Interviewer: Which surface of the target, a DsbA family protein from Pseudomonadota, does this nanobody cover?

Designer: A mostly helical patch, where alanines and leucines lie among charged residues, along with neighbouring loops.

Interviewer: The target sequence is: MDKDKNVIYVGDPMCSWCYGFANTIRGLRDLFGARVRFRLVMGGLRPDGTHIADDQYTGFLRGHWAEVGQRTGQPFRFDILKRTGWVYDTEKACRAVVAMRRIDPQAEWDYFAAAQKGFYHDNHDPNDPRSYARLAHALGVSESDFLAAYQGEDAIGETQQDFAWARQIGVSSFPTVVLQDAKGLRALTVGYRPLEILQPLMAQWLDG

The starting nanobody is: EVQLVESGGGLVQAGGSLRLSCVASGITLDGNITAWYRQPPGNERDWVATIYGDSTYYADSVKGRFTVSRDNAKNTLYLQMNSLEPEDTATYYCWDDEENIWGQGTLVTVSS

Here is the predicted structure of the unmutated complex.
């Protein structure tokens, strides 16, 4: 196992293309996770977003999500888009993932996938901390422990550190997968690509 | 209509085993977070075990004794409970994260 190599996924639970990428990144982790460490970094797509979900905005999102679903095969449901008043601020979802990382890092990837599905498929309010706490509880973290971490300065700060790191290395769109080795950082992909395209590139990088 | 229906509960002596089933209709369990919870008499509902994809999670109190599994062809969640103790006495509930849905529960009583 090469301890000097890392695969770094920069994503956001409220990024539609990241949700579209869910099967690809899971496939890469399944195939290569025993050979190389995979790390998750919150990218902060809209970390101070102010767009309030109203009929016009949700109509725009519906068209966009339908396109992503067509291109990726990911199942989108549109129940959340029938609700107005929620704010498209992705920091909250990112911080929920960071809170789980801090409590149980082995559950981080499952929690990220669950938070994505919560928003894009299961009509979970992205602004309600109780939705995030319920998911954490199902993964073995009490709601009170999760909420304490979620609302704590350490999770807030670490979320900002993830965002800052992504910007520092020049990642401005999501999903992005970065390969790190002794030679430095380089992109495996910027944007969605299916597993069949990325798998041989990963194998070549690891083998040679 | 979405339904989760638990079965397999009953009376069992300490040290015994039971297998609980939860049959889902109206949703597909594969791809969801699906879990078992239990409510001991006079107490709050506690998390027991979860399956999500290939991952399984267990409460410390049941690790090594309980096994959660899913049969995708039957759309059914299982909980194999071994080495049962009187403290495992509870109503066991199946839960799915899609729409936060619960079953009606199945009672397990473990006698000393």
């Amino acid at each position: 196992m090469d301890k000097d190599k890392n695969v770094i996924y920069v994503g956001d639970p409220m990024c539609s293309w990241c949700y579209g990428f869910a099967n690809t990144i899971r496939g890469l982790r399944d195939l290569f996770g025993a050979r190389v460490r995979f790390r998750l970094v919150m990218g902060g797509l809209r970390p101070d977003g102010t767009h309030i979900a109203d009929d016009q905005y949700t109509g725009f999102l519906r068209g966009h999500w339908a396109e992503v679903g067509q291109r990726t095969g990911q199942p989108f449901r549109f129940d959340i888009l029938k609700r107005t008043g929620w704010v498209y601020d992705t920091e909250k979802a990112c911080r929920a993932v960071v809170a789980m990382r801090r409590i149980d890092p082995q559950a981080e990837w499952d929690y990220f996938a669950a938070a994505q599905k919560g928003f894009y498929h299961d009509n979970h309010d992205p602004n309600d901390p109780r939705s995030y706490a319920r998911l954490a509880h199902a993964l073995g973290v009490s709601e009170s422990d999760f909420l304490a971490a979620y609302q704590g300065e350490d999770a807030i700060g670490e979320t900002q550190q993830d965002f800052a790191w992504a910007r520092q290395i020049g990642v401005s769109s999501f999903p992005t997968v970065v390969l790190q080795d002794a030679k430095g950082l380089r992109a495996l992909t910027v944007g969605y690509r299916p597993l069949e395209i990325l798998q041989p590139l990963m194998a070549q990088w690891l083998d040679g | 209509e979405v339904q989760l229906v638990e079965s397999g509960g009953g009376l069992v002596q300490a040290g015994g085993s039971l297998r609980l089933s939860c049959v889902a209709s109206g949703i597909t369990l594969d791809g969801n977070i699906t879990a078992w919870y239990r409510q001991p008499p006079g107490n709050e509902r506690d998390w027991v075990a979860t399956i999500y994809g290939d991952s399984t999670y267990y409460a410390d109190s049941v690790k090594g004794r309980f096994t959660v599994s899913r049969d995708n062809a039957k759309n059914t969640l299982y909980l194999q409970m071994n080495s049962l103790e009187p403290e495992d006495t509870a109503t066991y509930y199946c839960w799915d994260d899609e729409e936060n849905i619960w079953g009606q529960g199945t009672l397990v009583t473990v006698s000393s």

How should we read the results?

Designer: Every structure and binding change here is a computational prediction, not an observation. Numbering is sequential along each chain, and each step mutates the baseline, the best design so far.

Interviewer: The binder's Asn32, in CDR1, hydrogen-bonds to target Lys117. Does Asn32→Gln raise, lower or preserve binding?

Designer: It lowers predicted binding sharply, leaving no reliable pose. The extra methylene may push the amide out of position.

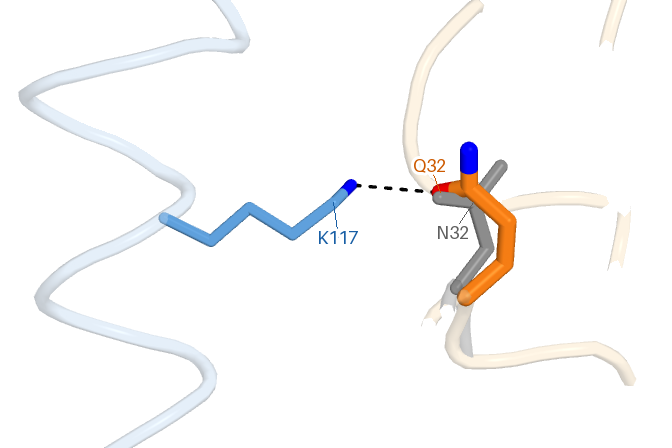
Asn32→Gln beside target Lys117, with the old side chain gray, the new one orange and target residues blue. Throughout, dashed lines are the polar contacts of just the one model drawn; only those that persist from model to model count as bonds in the text.

Interviewer: Ser55, in CDR2, hydrogen-bonds to target Asp110. If we make Ser55→Leu, do we lose affinity?

Designer: Yes, predicted affinity falls steeply, and the binder's placement becomes uncertain. Leucine cannot donate that bond, which probably matters.

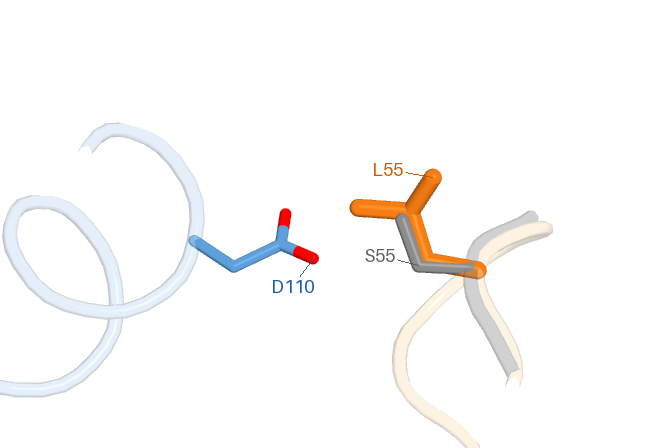
Ser55→Leu, overlaid on the earlier pose, beside target Asp110.

Interviewer: With Ser55→Gln facing that aspartate instead, would the complex be more or less stable?

Designer: Much less stable, the model predicts, with no dependable pose. Glutamine can donate hydrogen bonds, so serine's small size seems important too.

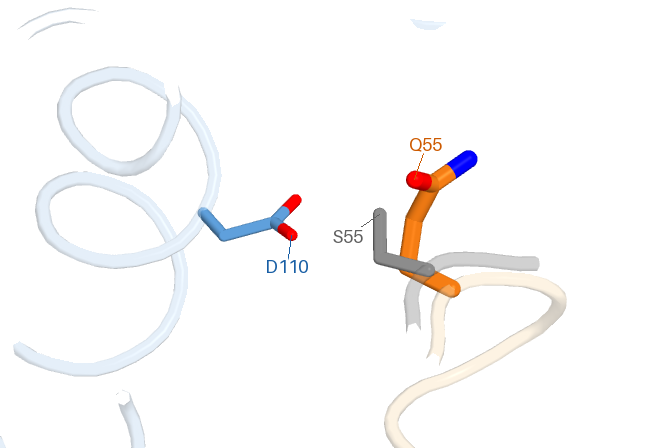
Ser55→Gln beside target Asp110.

Interviewer: CDR2's Tyr57 touches target Ala107 and Leu139 and hydrogen-bonds to Asp110. CDR3's Trp95 rests against target Arg134 and Ala138. Would Tyr57→Phe with Trp95→Ile bind weaker or stronger?

Designer: Far weaker, by prediction, and no convincing pose emerges. Losing the hydroxyl, the broad indole ring or both could be responsible.

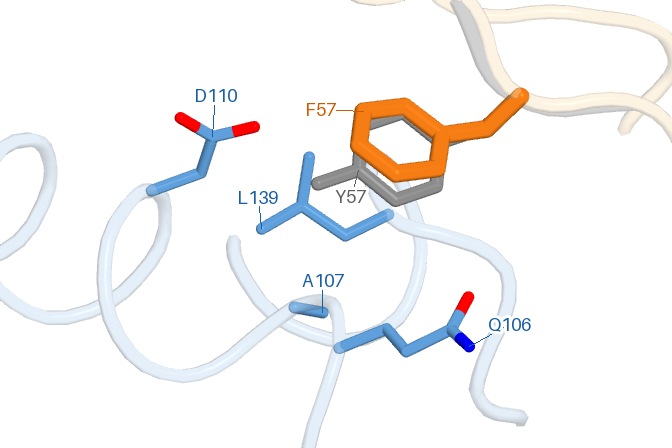
Tyr57→Phe, overlaid on the earlier pose, near target Ala107, Asp110 and Leu139.

Interviewer: CDR1's Ile33 contacts target Ala114 and Leu139. After Ile33→Leu, how well does the nanobody bind?

Designer: Better than before, as modelled, so this becomes the baseline. Leucine keeps only the Leu139 contact, and binder Thr50 stops packing against target Ala138. The contacts don't explain the gain.

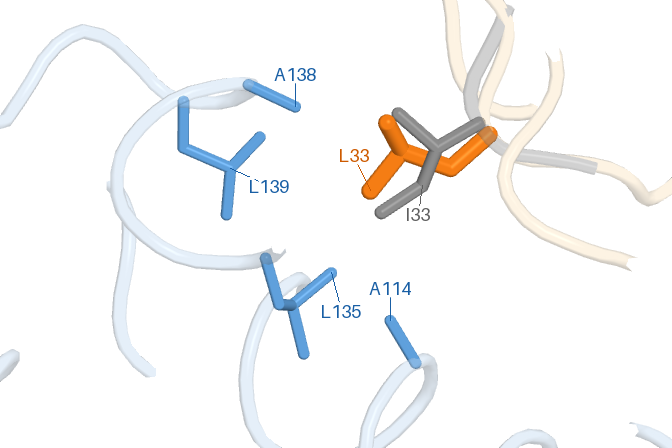
Ile33→Leu among target Ala114, Leu135, Ala138 and Leu139.

Interviewer: Thr50, in CDR2, still hydrogen-bonds to the backbone of target Ala138. What does Thr50→Asn do to the interaction?

Designer: It greatly loosens the computed interaction, and the pose is unresolved. Asparagine's donor sits farther out, perhaps too far for that bond.

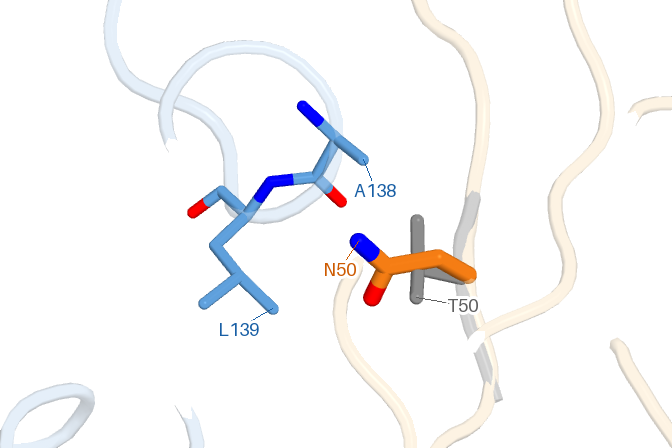
Thr50→Asn, overlaid on the earlier pose, near target Ala138 and Leu139.

Interviewer: The binder's Leu33 leans on target Leu139. Does Leu33→Trp raise, lower or preserve binding?

Designer: It lowers predicted binding severely. There is no trustworthy pose, but the indole is plausibly too bulky here.

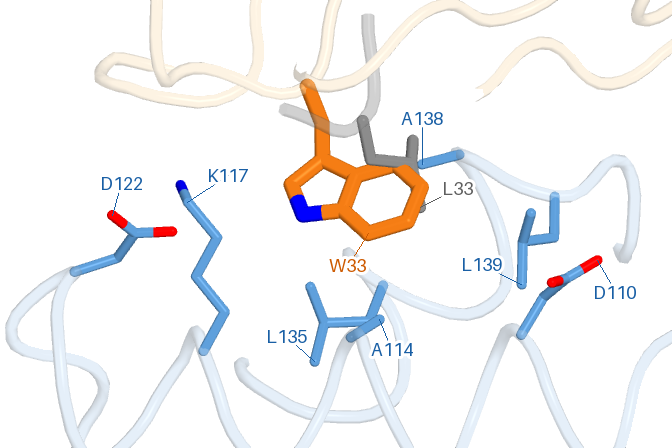
Leu33→Trp near target Ala114, Lys117, Leu135 and Leu139.

Interviewer: CDR2's Tyr52 lies against target Asp110, Ala113 and Ala114, hydrogen-bonding to the Ala114 backbone. Does Tyr52→Trp cost affinity?

Designer: Yes, a great deal in the prediction. The binder adopts a different pose, with tryptophan against target His124, Arg134, Leu135 and Ala138. The larger ring probably cannot reproduce tyrosine's fit and bond.

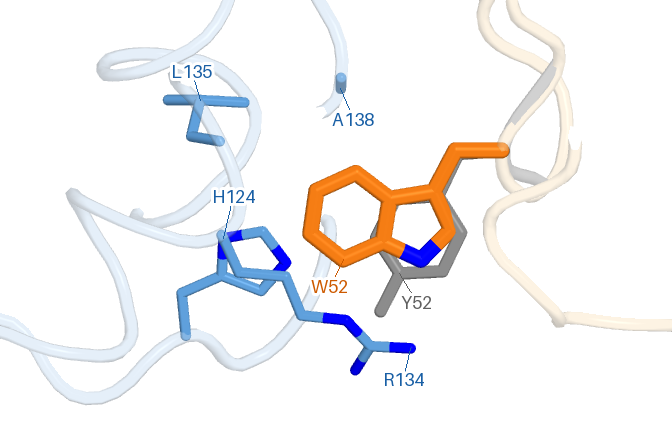
Tyr52→Trp, with the old binder overlaid on the new pose, near target His124, Arg134, Leu135 and Ala138.

Interviewer: Binder Ser55 and Tyr57 both bond to target Asp110, and the ring also touches Ala107 and Leu139. Would Ser55→Asp with Tyr57→Thr make the complex more or less stable?

Designer: Far less stable, as computed, without a clear pose. Aspartate may repel Asp110 and threonine lacks the ring, though their effects can't be separated.

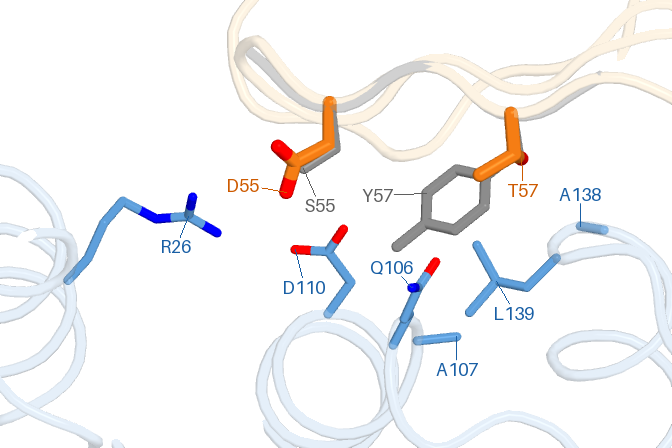
Ser55→Asp and Tyr57→Thr, overlaid on the earlier pose, near target Ala107, Asp110 and Leu139.

Interviewer: In CDR1, Gly31 grazes target Lys117 while Asn32 bonds to it. Would Gly31→Arg with Asn32→Ile bind weaker or stronger than the baseline?

Designer: Much weaker is the prediction, and the placement is unreliable. Arginine brings positive charge near a lysine, and isoleucine cannot keep the bond. Either could hurt.

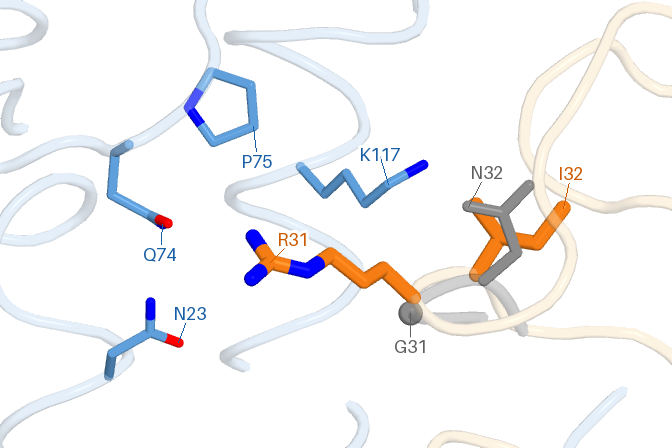
Gly31→Arg and Asn32→Ile, overlaid on the earlier pose, near target Asn23, Gln74, Pro75 and Lys117.

Interviewer: Binder Thr50 and Tyr52 bond to the target backbone at Ala138 and Ala114, respectively. After Thr50→Leu and Tyr52→Arg, how well does it bind?

Designer: Far less well, according to the model, which settles on no firm pose. Removing both hydroxyls is a plausible cause, but neither mutation can be blamed alone.

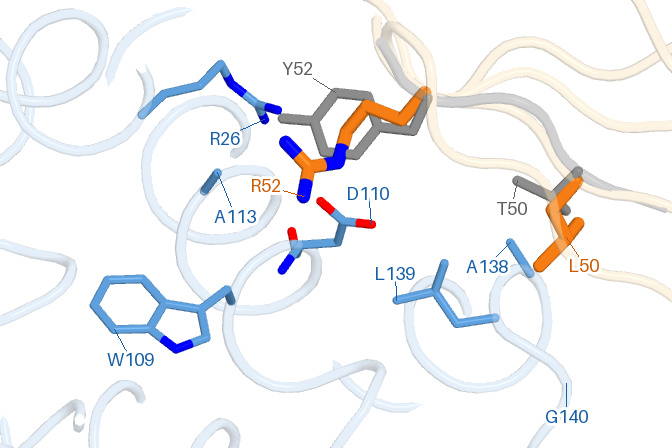
Thr50→Leu and Tyr52→Arg, overlaid on the earlier pose, near target Asp110, Ala113, Ala138 and Leu139.

Interviewer: In CDR3, Asp97 sits near the like-charged target Asp122, and Glu99 forms a salt bridge with target Arg77. Say what Asp97→Ser with Glu99→Lys does to the interaction.

Designer: It tightens the predicted interaction greatly, and both join the baseline. Ser97 makes a backbone hydrogen bond with target His124. Elsewhere, binder Leu33 reaches target Leu135, while binder Thr50 packs against target Ala138 and framework Tyr37 bonds to that alanine's backbone. Relieving repulsion from Asp122 may outweigh putting lysine near Arg77, but the credit belongs to the pair.

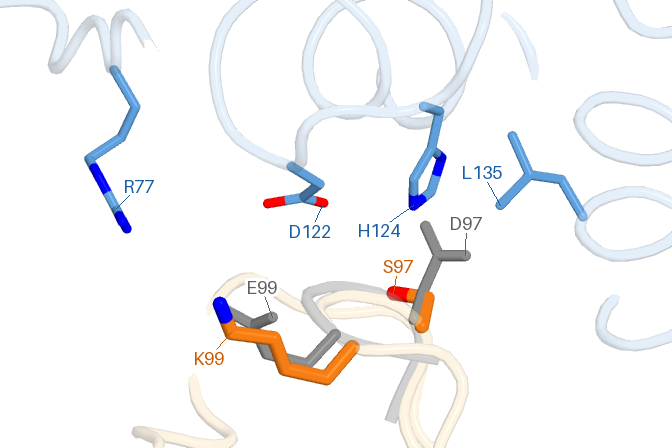
Asp97→Ser and Glu99→Lys near target Arg77, Asp122, His124 and Leu135.

Interviewer: Given Ser97's backbone bond with target His124, does Ser97→Ala raise, lower or preserve binding?

Designer: It roughly preserves predicted binding, so serine stays. That bond survives, although the new Leu33 and Tyr37 contacts from the binder disappear. The hydroxyl seems dispensable here.

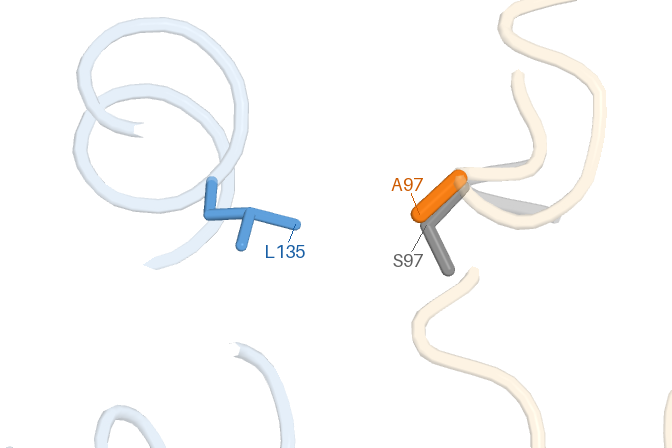
Ser97→Ala beside target Leu135.

Interviewer: If we make Ser97→Tyr at that same spot, do we lose affinity?

Designer: Yes, computed affinity drops heavily. Tyrosine keeps the backbone bond, adds another to target His124, and touches Ala114, His124 and Leu135. But binder Tyr37 and Tyr52 lose their bonds to the target backbone, and Leu33 leaves target Leu135. The ring probably crowds its neighbours.

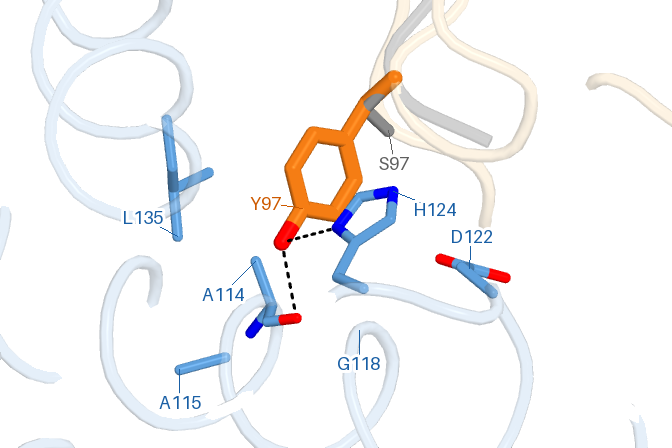
Ser97→Tyr among target Ala114, Asp122, His124 and Leu135.

Interviewer: CDR3's Glu98 forms a salt bridge with target Arg77 but lies against the negative Asp122. With Glu98→Tyr, would the complex be more or less stable?

Designer: More stable in the prediction, making this the baseline. Tyrosine hydrogen-bonds to Arg77 and packs against target Arg77, His121 and Asp122. Binder Lys99 gains a salt bridge to target Asp79, Ser97 a bond to target Asp122, and Tyr52 one to target Ala113's backbone. Binder Leu33 loses target Leu135 and Leu139, and binder Tyr37 loses its bond. Trading repulsion for packing likely helps.

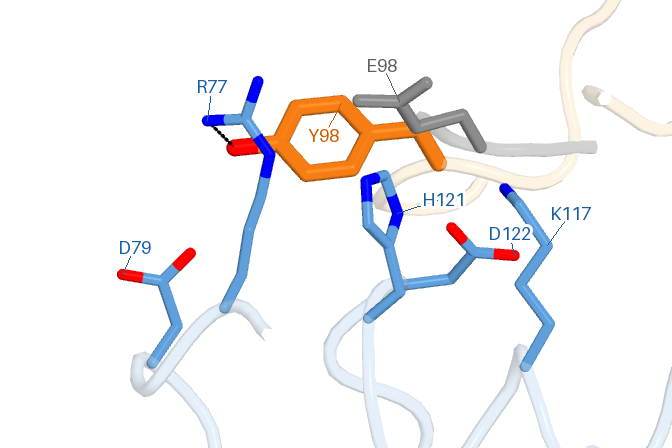
Glu98→Tyr near target Arg77, Asp79, His121 and Asp122.

Interviewer: Binder Leu33 now rests on target Ala138. Would Leu33→Met bind weaker or stronger?

Designer: Probably neither. The predictions are roughly equal, so leucine stays. Methionine touches target Leu139 as well as Ala138, suggesting that either medium-sized hydrophobic chain fits.

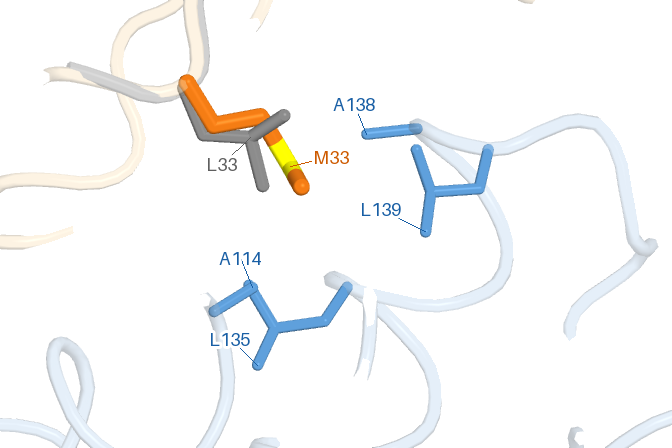
Leu33→Met among target Ala114, Leu135, Ala138 and Leu139.

Interviewer: Which design comes out best overall?

Designer: The one carrying Ile33→Leu, Asp97→Ser, Glu98→Tyr and Glu99→Lys. It is predicted to bind far better than the start, with a confidently modelled interface.

Its sequence is: EVQLVESGGGLVQAGGSLRLSCVASGITLDGNLTAWYRQPPGNERDWVATIYGDSTYYADSVKGRFTVSRDNAKNTLYLQMNSLEPEDTATYYCWDSYKNIWGQGTLVTVSS

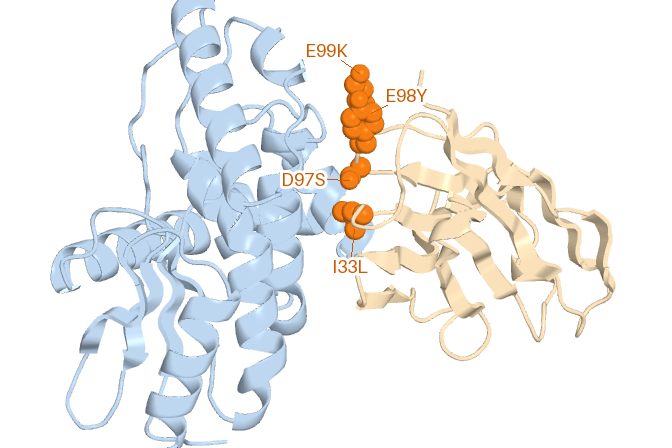
The final complex, with the target pale blue, the binder pale orange and mutated side chains as orange spheres.

Interviewer: So what does this target want from a binder?

Designer: The predictions favor keeping precisely placed polar groups: Asn32 for target Lys117, Thr50 and Tyr52 for the target backbone, and Ser55 and Tyr57 for target Asp110. Framework Trp47 and CDR3's Trp95 pack around target Ala138, though Trp47 is never varied, and Tyr57 and Trp95 change only in paired mutations.

They also favor leucine or methionine at binder position 33, a small neutral residue at 97 together with lysine at 99, and tyrosine at 98. They argue against acidic side chains near target Asp122, large rings at 33 or 97, and even conservative-looking enlargements at 32, 50, 52 or 55.